Mutations in a nanobody directed at a Burkholderiales DUF4154 protein

Target, a DUF4154 domain-containing protein from Burkholderiales: MDPVTPARRRPLLAFALGLLTAGMSHAQTDDAGGEVRIKAEFLYKFTAYVDWPDGALGAIDAPFVIGVQGSEAMLGELSQTLQGRTVQARPVQVRRVRAADADPAVHLLFLAQGETASARRGLLLVSEGASGEASPRAGAIQFLVVGGRVRFDVLLDGAERAGLRMSSRLLSVAHKVHAAAR

Starting binder, a nanobody (VHH): QVQLVESGGGLVQAGGSLRLSCAASERDDFIDAMGWFRQAPGKEREFVAAITWLRGSTDYADSVKGRFTISRDNNKNTISLQMNSLKPEDTAVYYCAAAEGYLYYSLEEGYDHWGQGTQVTVSS

Co-folded model of the target and the binder:
């Protein structure tokens, strides 16, 4: 258990001393466990709004497997977020995926910034974009941080290639929905 | 649309206790945190406490630490604020608020949904 939390260090104090922190305010937003935690929670929520194709999840009681590529922080946050929970009415497993693993046995793969993976039917690829920019080749869902908020885009071409159906509810809360190309 | 409904406000003597509740109307939004703010007459609205929805991590304003406890109710889609050792300076309208992915839970600008407020009055 890491007592990483001088969280009592407080945006409140920085807010109260606004003059003093004019140049330093931006640094306080970028490494917060809050961003990774929020993304982990969004990953969990996505699993309730996406339908996998028939047979893609395996046997009725087989676990739903979430892979994490390129972020030890996300691996830890997801493990905590999913503790005591199920996904798609199944036990859930969180697993490290290495870039060299060309065909990981996972149903959702989180790709940290700069990571890539091959599309596959039954695989929900969720990536991170550059700050303020989305990449259309980033799988089916891409996280963004815009104005201090974690948001996500949905890439319908990526969802279609994976045989995944995105609920209308997920689309209505997305930052942007990129239509399928013709 | 998320709607937030506060309850539990009222009049209480100094040193007393009160419990506020806030119910969120929808279950499948991307709210990741909820909190309490308060506004005393003639003052700016200020942060009181926040809790993250899934993990239950909490944060408090310095002025209420040790006296107030924020919690969530797993079965009712609600948060609560237990307020003990109340002081006259705790008198305010208390607002429930919810955030969708905001990084700074003590800053009111990051809250996307707000309740109508409930009055808490602490008499001397």
């Amino acid at each position: 258990m890491d007592p990483v939390t001088p969280a009592r260090r407080r945006p409140l104090l920085a807010f109260a001393l606004g003059l003093l922190t004019a140049g330093m305010s931006h640094a306080q937003t970028d490494d917060a466990g809050g961003e990774v935690r929020i993304k982990a929670e969004f990953l969990y929520k996505f699993t309730a709004y996406v339908d996998w194709p028939d047979g893609a999840l395996g046997a009725i009681d087989a676990p739903f497997v979430i892979g994490v590529q390129g972020s030890e922080a996300m691996l830890g946050e997801l493990s905590q977020t999913l503790q005591g929970r199920t996904v798609q009415a199944r036990p859930v497993q969180v697993r490290r995926v290495r870039a060299a693993d060309a065909d990981p046995a996972v149903h959702l793969l989180f790709l940290a910034q700069g990571e890539t993976a091959s599309a596959r039917r039954g695989l929900l690829l969720v990536s991170e974009g550059a700050s303020g920019e989305a990449s259309p080749r980033a799988g089916a869902i891409q996280f963004l941080v815009v104005g201090g908020r974690v948001r996500f885009d949905v890439l319908l071409d990526g969802a279609e290639r994976a045989g995944l159906r995105m609920s209308s509810r997920l689309l209505s809360v997305a930052h942007k929905v990129h239509a399928a190309a013709r | 649309q998320v709607q937030l409904v506060e309850s539990g406000g009222g009049l209480v003597q100094a040193g007393g206790s009160l419990r506020l509740s806030c119910a969120a109307s929808e279950r499948d939004d991307f709210i990741d945190a909820m909190g309490w703010f308060r506004q005393a007459p003639g003052k700016e609205r200020e942060f009181v406490a926040a809790i993250t929805w899934l993990r239950g991590s909490t944060d408090y304003a310095d002025s209420v630490k040790g006296r107030f406890t924020i919690s969530r109710d797993n079965n009712k889609n609600t948060i609560s604020l237990q307020m003990n050792s109340l002081k006259p300076e705790d008198t305010a309208v208390y607002y429930c608020a919810a955030a969708e992915g905001y990084l700074y839970y003590s800053l009111e600008e990051g809250y996307d949904h707000w309740g109508q407020g409930t009055q808490v009055t602490v008499s001397s």

The site combined a largely hydrophobic target patch (F42, F46, Y49, F152, L170, V173), charged helical surfaces (including D31, R37, E41, K45 and E77), and a loop and strand from G148 to R151. In the starting binder, F30 of CDR1 lay on the patch, L54 and R55 of CDR2 met the helices, and CDR3 ran along the strand.

All structures and binding outcomes here were computed, and none was measured. Numbering is sequential along each chain and follows no antibody scheme. Each mutant was made from the best binder so far, called the template.

With D to S at position 32 and Y to R at position 104, binding was expected to stay level with the template. S32 removed a negative charge near target E41, and R104 exchanged packing on target T29 for a salt bridge with D31. Although both changes looked electrostatically sensible, neither was kept.

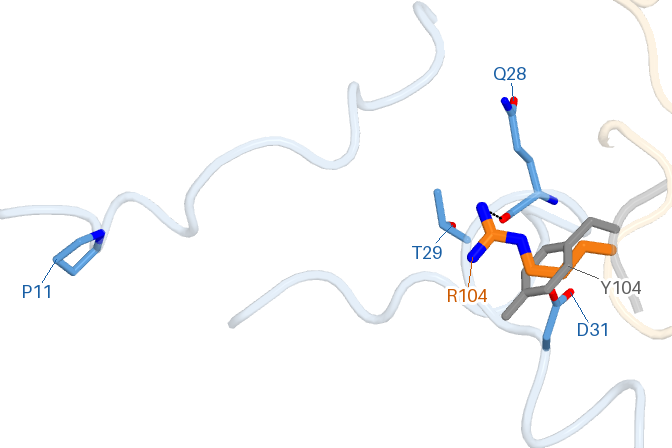
Y to R at position 104 near target T29 and D31, with the old side chain gray, the new one orange and target residues blue. Throughout, dashed lines are the polar contacts of just the one model drawn; the text counts only contacts that most of the models share.

L to F at position 103 with Y to R at position 104 appeared to leave predicted affinity higher. F103 gave up a backbone hydrogen bond to target G148 but extended its packing to D31, G34 and V150. Binder R104 paired with target D31, and binder R55 gained a salt bridge to target E41. The broader aromatic contact may have helped, although it was not tested alone. This mutant became the template.

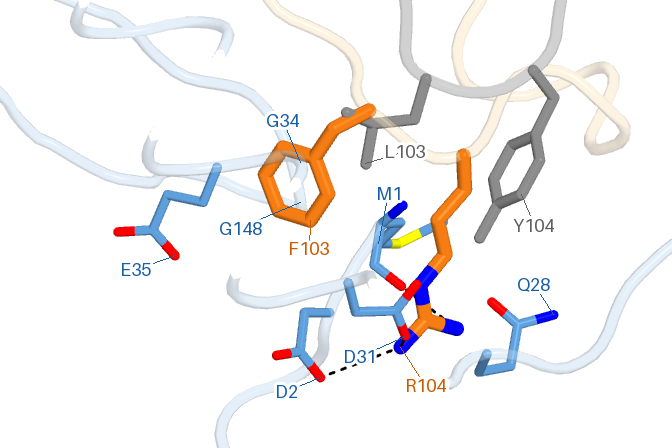
L to F at position 103 and Y to R at position 104, with target D31, G34, E35 and G148.

The predicted outcome of R to W at position 55, Y to W at position 102, F to Y at position 103 and R to N at position 104 was a large loss of binding. No reliable complex emerged. Removing the arginines that paired with target E41, E77 and D31 was one plausible cause.

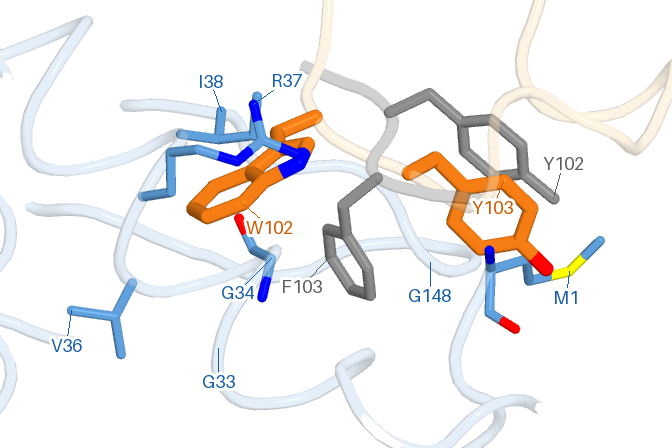
F to Y at position 103 and Y to W at position 102, overlaid on the template's pose near target G34, R37, I38 and G148.

The mutant carrying D to R at position 59, G to K at position 101, Y to W at position 102 and G to L at position 110 was predicted to associate far less readily than the template. Its placement was uncertain. Binder G101 had bonded backbone to backbone with target V150, an approach that a long side chain might obstruct.

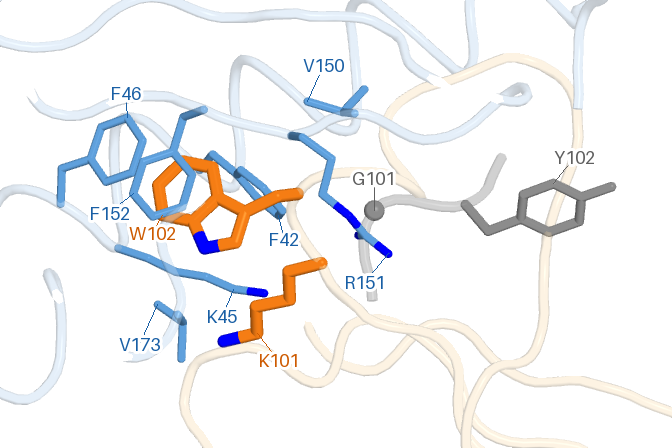
Y to W at position 102 and G to K at position 101, overlaid on the template's pose near target F42, V150, R151 and F152.

When L to F at position 54 with R to P at position 55 was compared with the template, the predicted advantage lay heavily with the template. The mutant had no dependable pose. Proline could not reproduce the salt bridges from binder R55 to target E41 and E77, and may also have distorted CDR2.

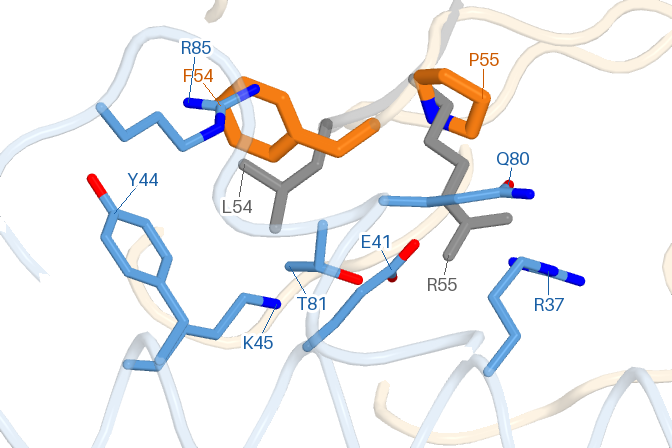
L to F at position 54 and R to P at position 55, overlaid on the template's pose near target R37, E41, Y44 and T81.

The mutant with L to Y at position 54 and Y to G at position 111 was predicted to bind far worse, and could not be placed reliably. L54 had rested against target E41 and Y44, whereas Y111 had only grazed target R149. A poorly accommodated hydroxyl or a loosened CDR3 could have been responsible.

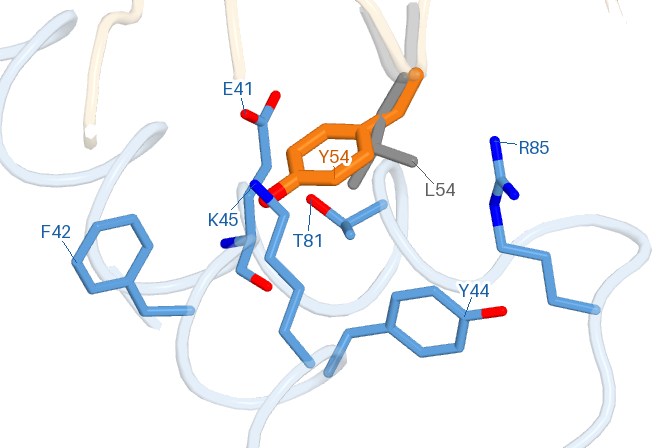
L to Y at position 54, overlaid on the template's pose near target E41, Y44 and R85.

Once F to L at position 30 and L to F at position 54 were introduced, binding was expected to fall steeply. No trustworthy pose remained. Binder F30 had nestled among target F42, K45, F46, Y49, F152 and V173, a space that the smaller leucine may have filled poorly.

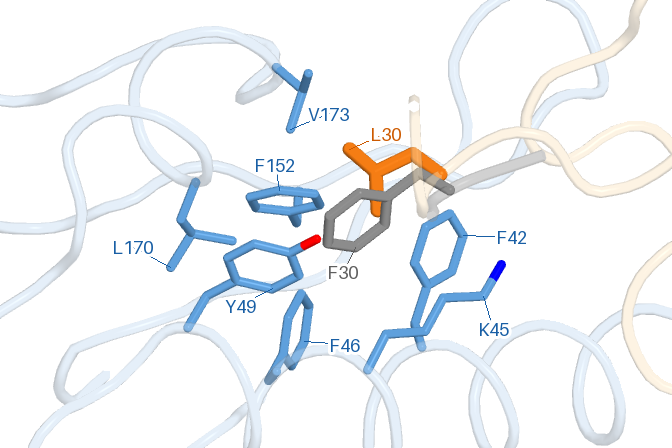
F to L at position 30, with target F42, F46, Y49 and F152.

F to Q at position 30 with S to Y at position 106 seemed to leave modelled affinity much lower, again without a clear pose. Binder S106 had made no lasting contact, so the likelier cause was the polar glutamine facing the target's hydrophobic patch.

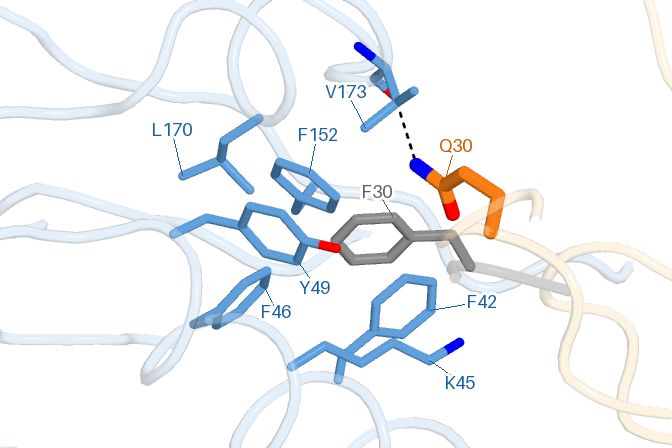
F to Q at position 30, with target F42, F46, L170 and V173.

The predicted outcome of L to F at position 54, Y to T at position 102, F to L at position 103 and G to T at position 110 was a gain in binding. F54 lay against target E41, Y44, K45, T81 and R85. T102 largely withdrew from target G148 and R149, while T110 settled against them and L103 restored the backbone bond to G148. No single mutation could be credited, but the tolerance of F54 here pointed to binder P55 and L30 in the earlier losses. This mutant became the template.

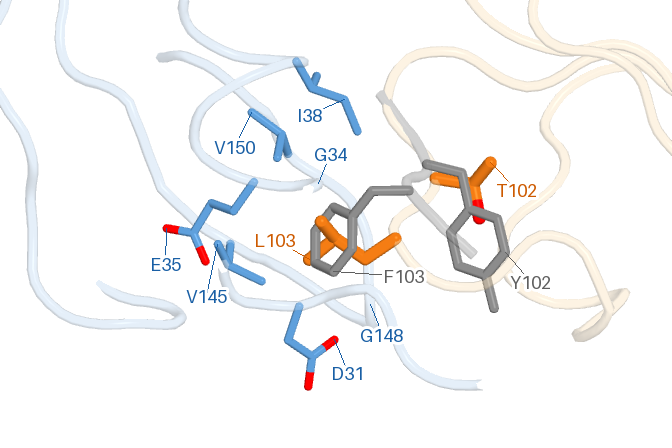
F to L at position 103 and Y to T at position 102, with target E35, I38, V145, G148 and V150.

With E to F at position 100 and L to F at position 103, the binder was predicted to associate more readily than the template. This time F103 kept the backbone bond to target G148 while adding packing on D31, G34 and R149. Binder R104 also reached target G148. Position 100 retained its backbone hydrogen bond to target R151, and its contacts showed no distinct role for the new ring. Both mutations entered the template.

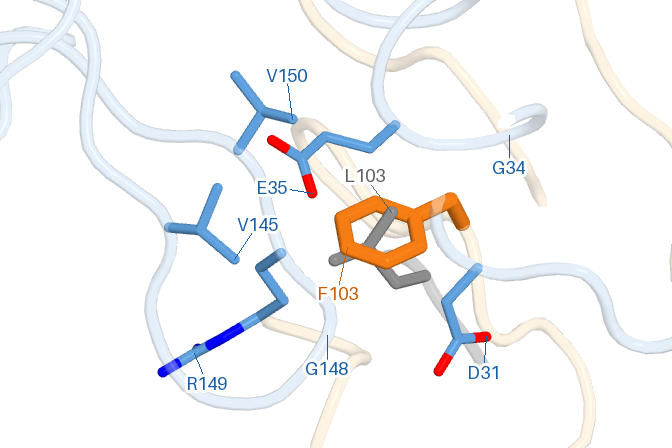
L to F at position 103, with target D31, G34, E35, G148 and R149.

Setting D to L at position 29 and T to V at position 102 against the template gave the template a large predicted advantage. L29 still touched target Y49 but could not hydrogen-bond to it, and V102 only brushed target I38. The pose shifted, costing binder F103 its backbone bond to target G148, and R104 and T110 their packing there. The original polar side chains may have helped align the loops.

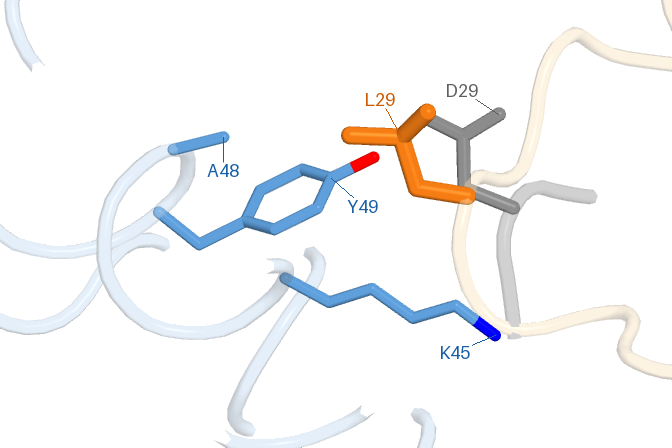
D to L at position 29, with target K45, A48 and Y49.

The mutant combining F to H at position 30, R to N at position 55, R to I at position 104 and D to H at position 112 was predicted to bind far worse, with no credible pose. It put a more polar ring at the hydrophobic patch and removed the charged partners of target E41, E77, D31, R149 and R151. Any of these changes could have contributed.

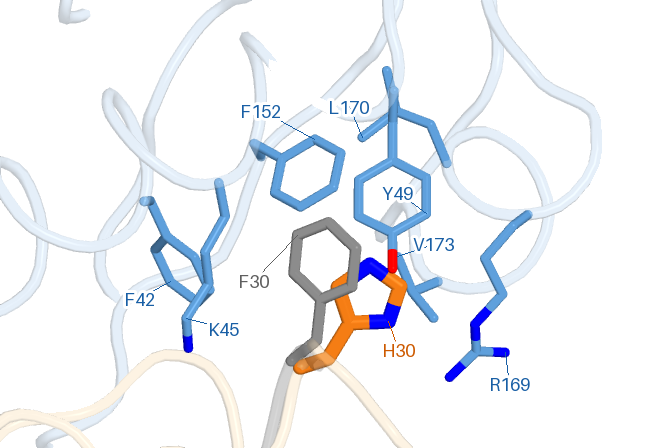
F to H at position 30, overlaid on the template's pose near target F42, Y49, F152 and V173.

After D to M at position 29, G to Q at position 101, F to H at position 103 and Y to F at position 105, binding was expected to decrease sharply. M29 lost the hydrogen bonds to target K45 and Y49, and H103 barely engaged the surface that phenylalanine had covered. New packing from Q101 on target I38, R149 and V150 apparently did not compensate.

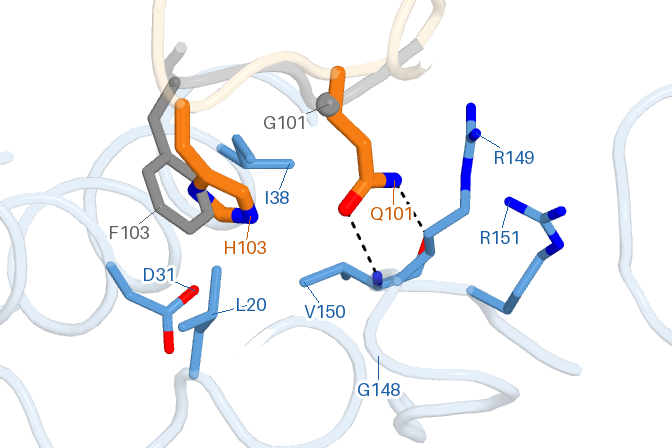
F to H at position 103 and G to Q at position 101 near target I38, G148 and V150, with the template overlaid on the mutant's pose.

D to S at position 28 with E to S at position 109 appeared to leave predicted affinity about where it was, and the template was retained. S28 lost the salt bridge to target R169, while position 109 still only skimmed target R149. That bridge seemed dispensable, although new packing of binder F100 on target F42 and R151 may have offset its loss.

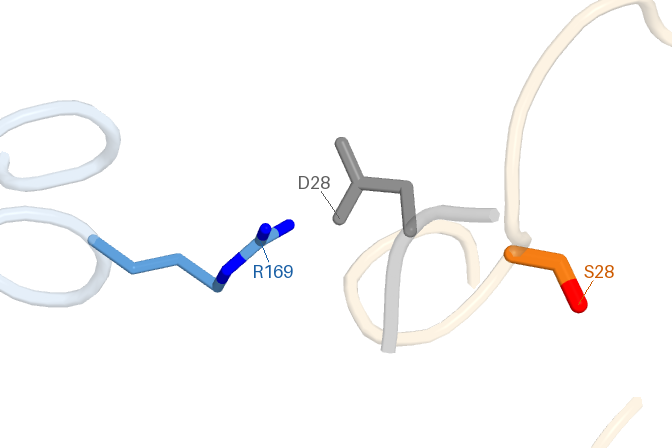
D to S at position 28, with target R169.

The computed outcome of F to Y at position 30 and D to N at position 32 was a large loss of binding. The binder shifted, leaving neither new residue in stable contact and breaking salt bridges from binder R55 to target E41 and from binder D112 to target R151. The added hydroxyl may have been unwelcome in the hydrophobic patch.

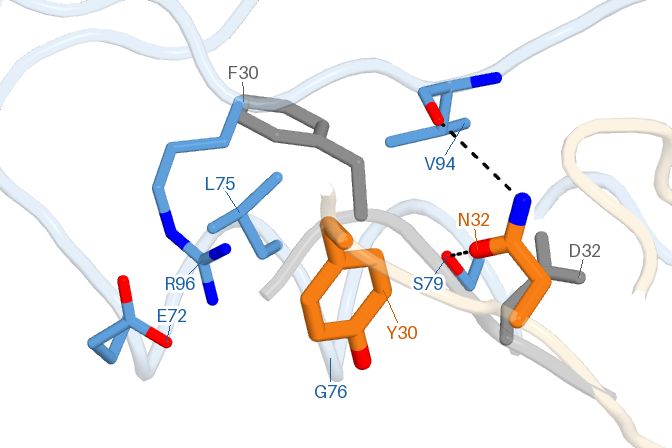
F to Y at position 30 and D to N at position 32 near target E72, L75, S79 and R96, with the template overlaid on the mutant's pose.

The mutant bearing F to Y at position 30 and Y to L at position 105 was predicted to associate less readily than the template. Y30 touched target Y49, R169 and V173 but lost F42, K45, F46, F152 and L170. Position 105 gave up only a faint contact with target I38, so suspicion again fell on the hydroxyl at position 30.

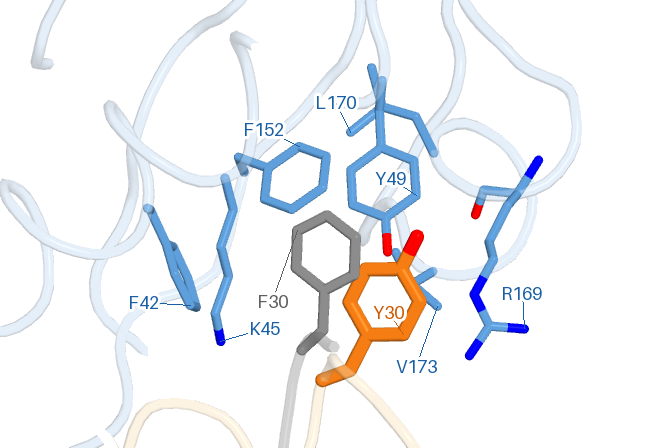
F to Y at position 30, with target F42, Y49, R169 and V173.

Comparing F to W at position 30, I to Y at position 31, F to L at position 54 and R to K at position 55 with the template gave a predicted tie. Despite a shifted pose, W30 covered the same target residues as phenylalanine. L54 still met target E41, Y44 and R85, K55 kept the salt bridge to target E77 but not E41, and Y31 made no stable contact. The template was unchanged.

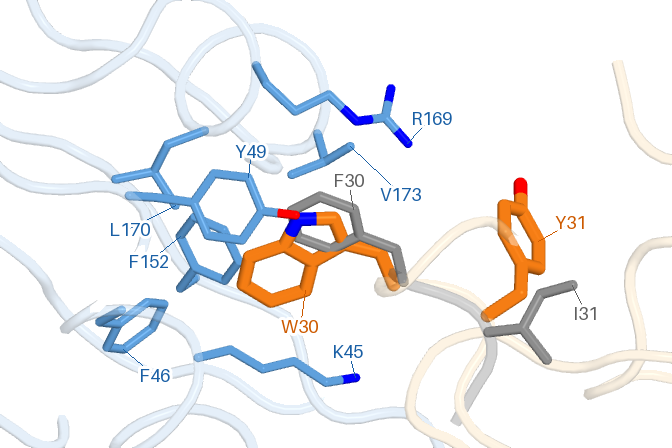
F to W at position 30 and I to Y at position 31 near target K45, F46, Y49 and F152, with the template overlaid on the mutant's pose.

The mutant with D to Y at position 32, F to Q at position 54, E to Q at position 109 and D to I at position 112 was predicted to bind far worse. Q54 lost packing on target Y44, T81 and R85, and I112 could not form salt bridges with target R149 and R151. These losses probably outweighed the new contacts of Y32 with target I38 and E41.

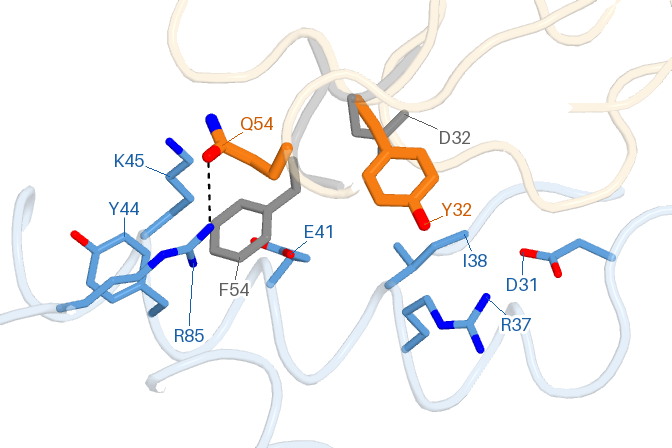
F to Q at position 54 and D to Y at position 32, with target I38, E41, Y44 and R85.

The best design differed from the start by binder F54, F100, T102, F103, R104 and T110. It was predicted to bind far better than the starting nanobody, through a confidently modelled interface.

Final binder: QVQLVESGGGLVQAGGSLRLSCAASERDDFIDAMGWFRQAPGKEREFVAAITWFRGSTDYADSVKGRFTISRDNNKNTISLQMNSLKPEDTAVYYCAAAFGTFRYSLEETYDHWGQGTQVTVSS

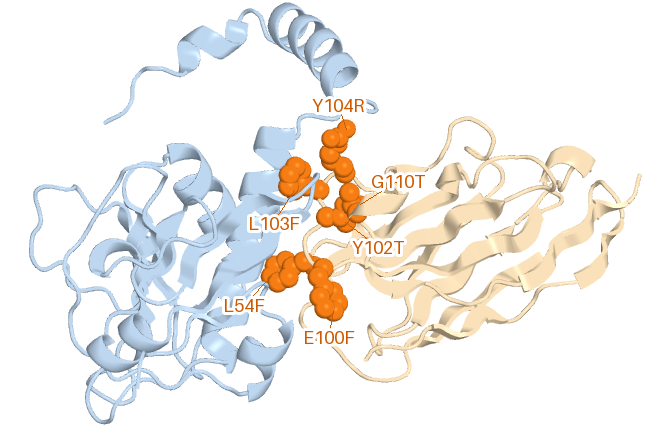
The whole final complex, with the target pale blue, the binder pale orange and side chains that differ from the start as orange spheres.

Overall, the predictions favored a hydrophobic aromatic ring at binder position 30, facing the target patch around F46 and F152. Phenylalanine served and tryptophan was tolerated, whereas every mutant with leucine, glutamine, histidine or tyrosine there fared worse. They also favored phenylalanine at position 103, between the target helix and G148, with leucine workable, and phenylalanine or leucine at position 54 against target Y44. More polar replacements at either position appeared only in poorer mutants.

Around these contacts, the predictions favored a positive residue at binder position 55 for target E77, R104 for target D31, D112 for target R149 and R151, and D29 for hydrogen bonding to target Y49. They also favored keeping binder G101 and the CDR3 backbone bonds along the target strand. Because every mutant carried several mutations, these preferences remain inferences. The changes to avoid were those that made the hydrophobic contacts more polar, removed these charged partners, or pulled CDR3 away from the strand.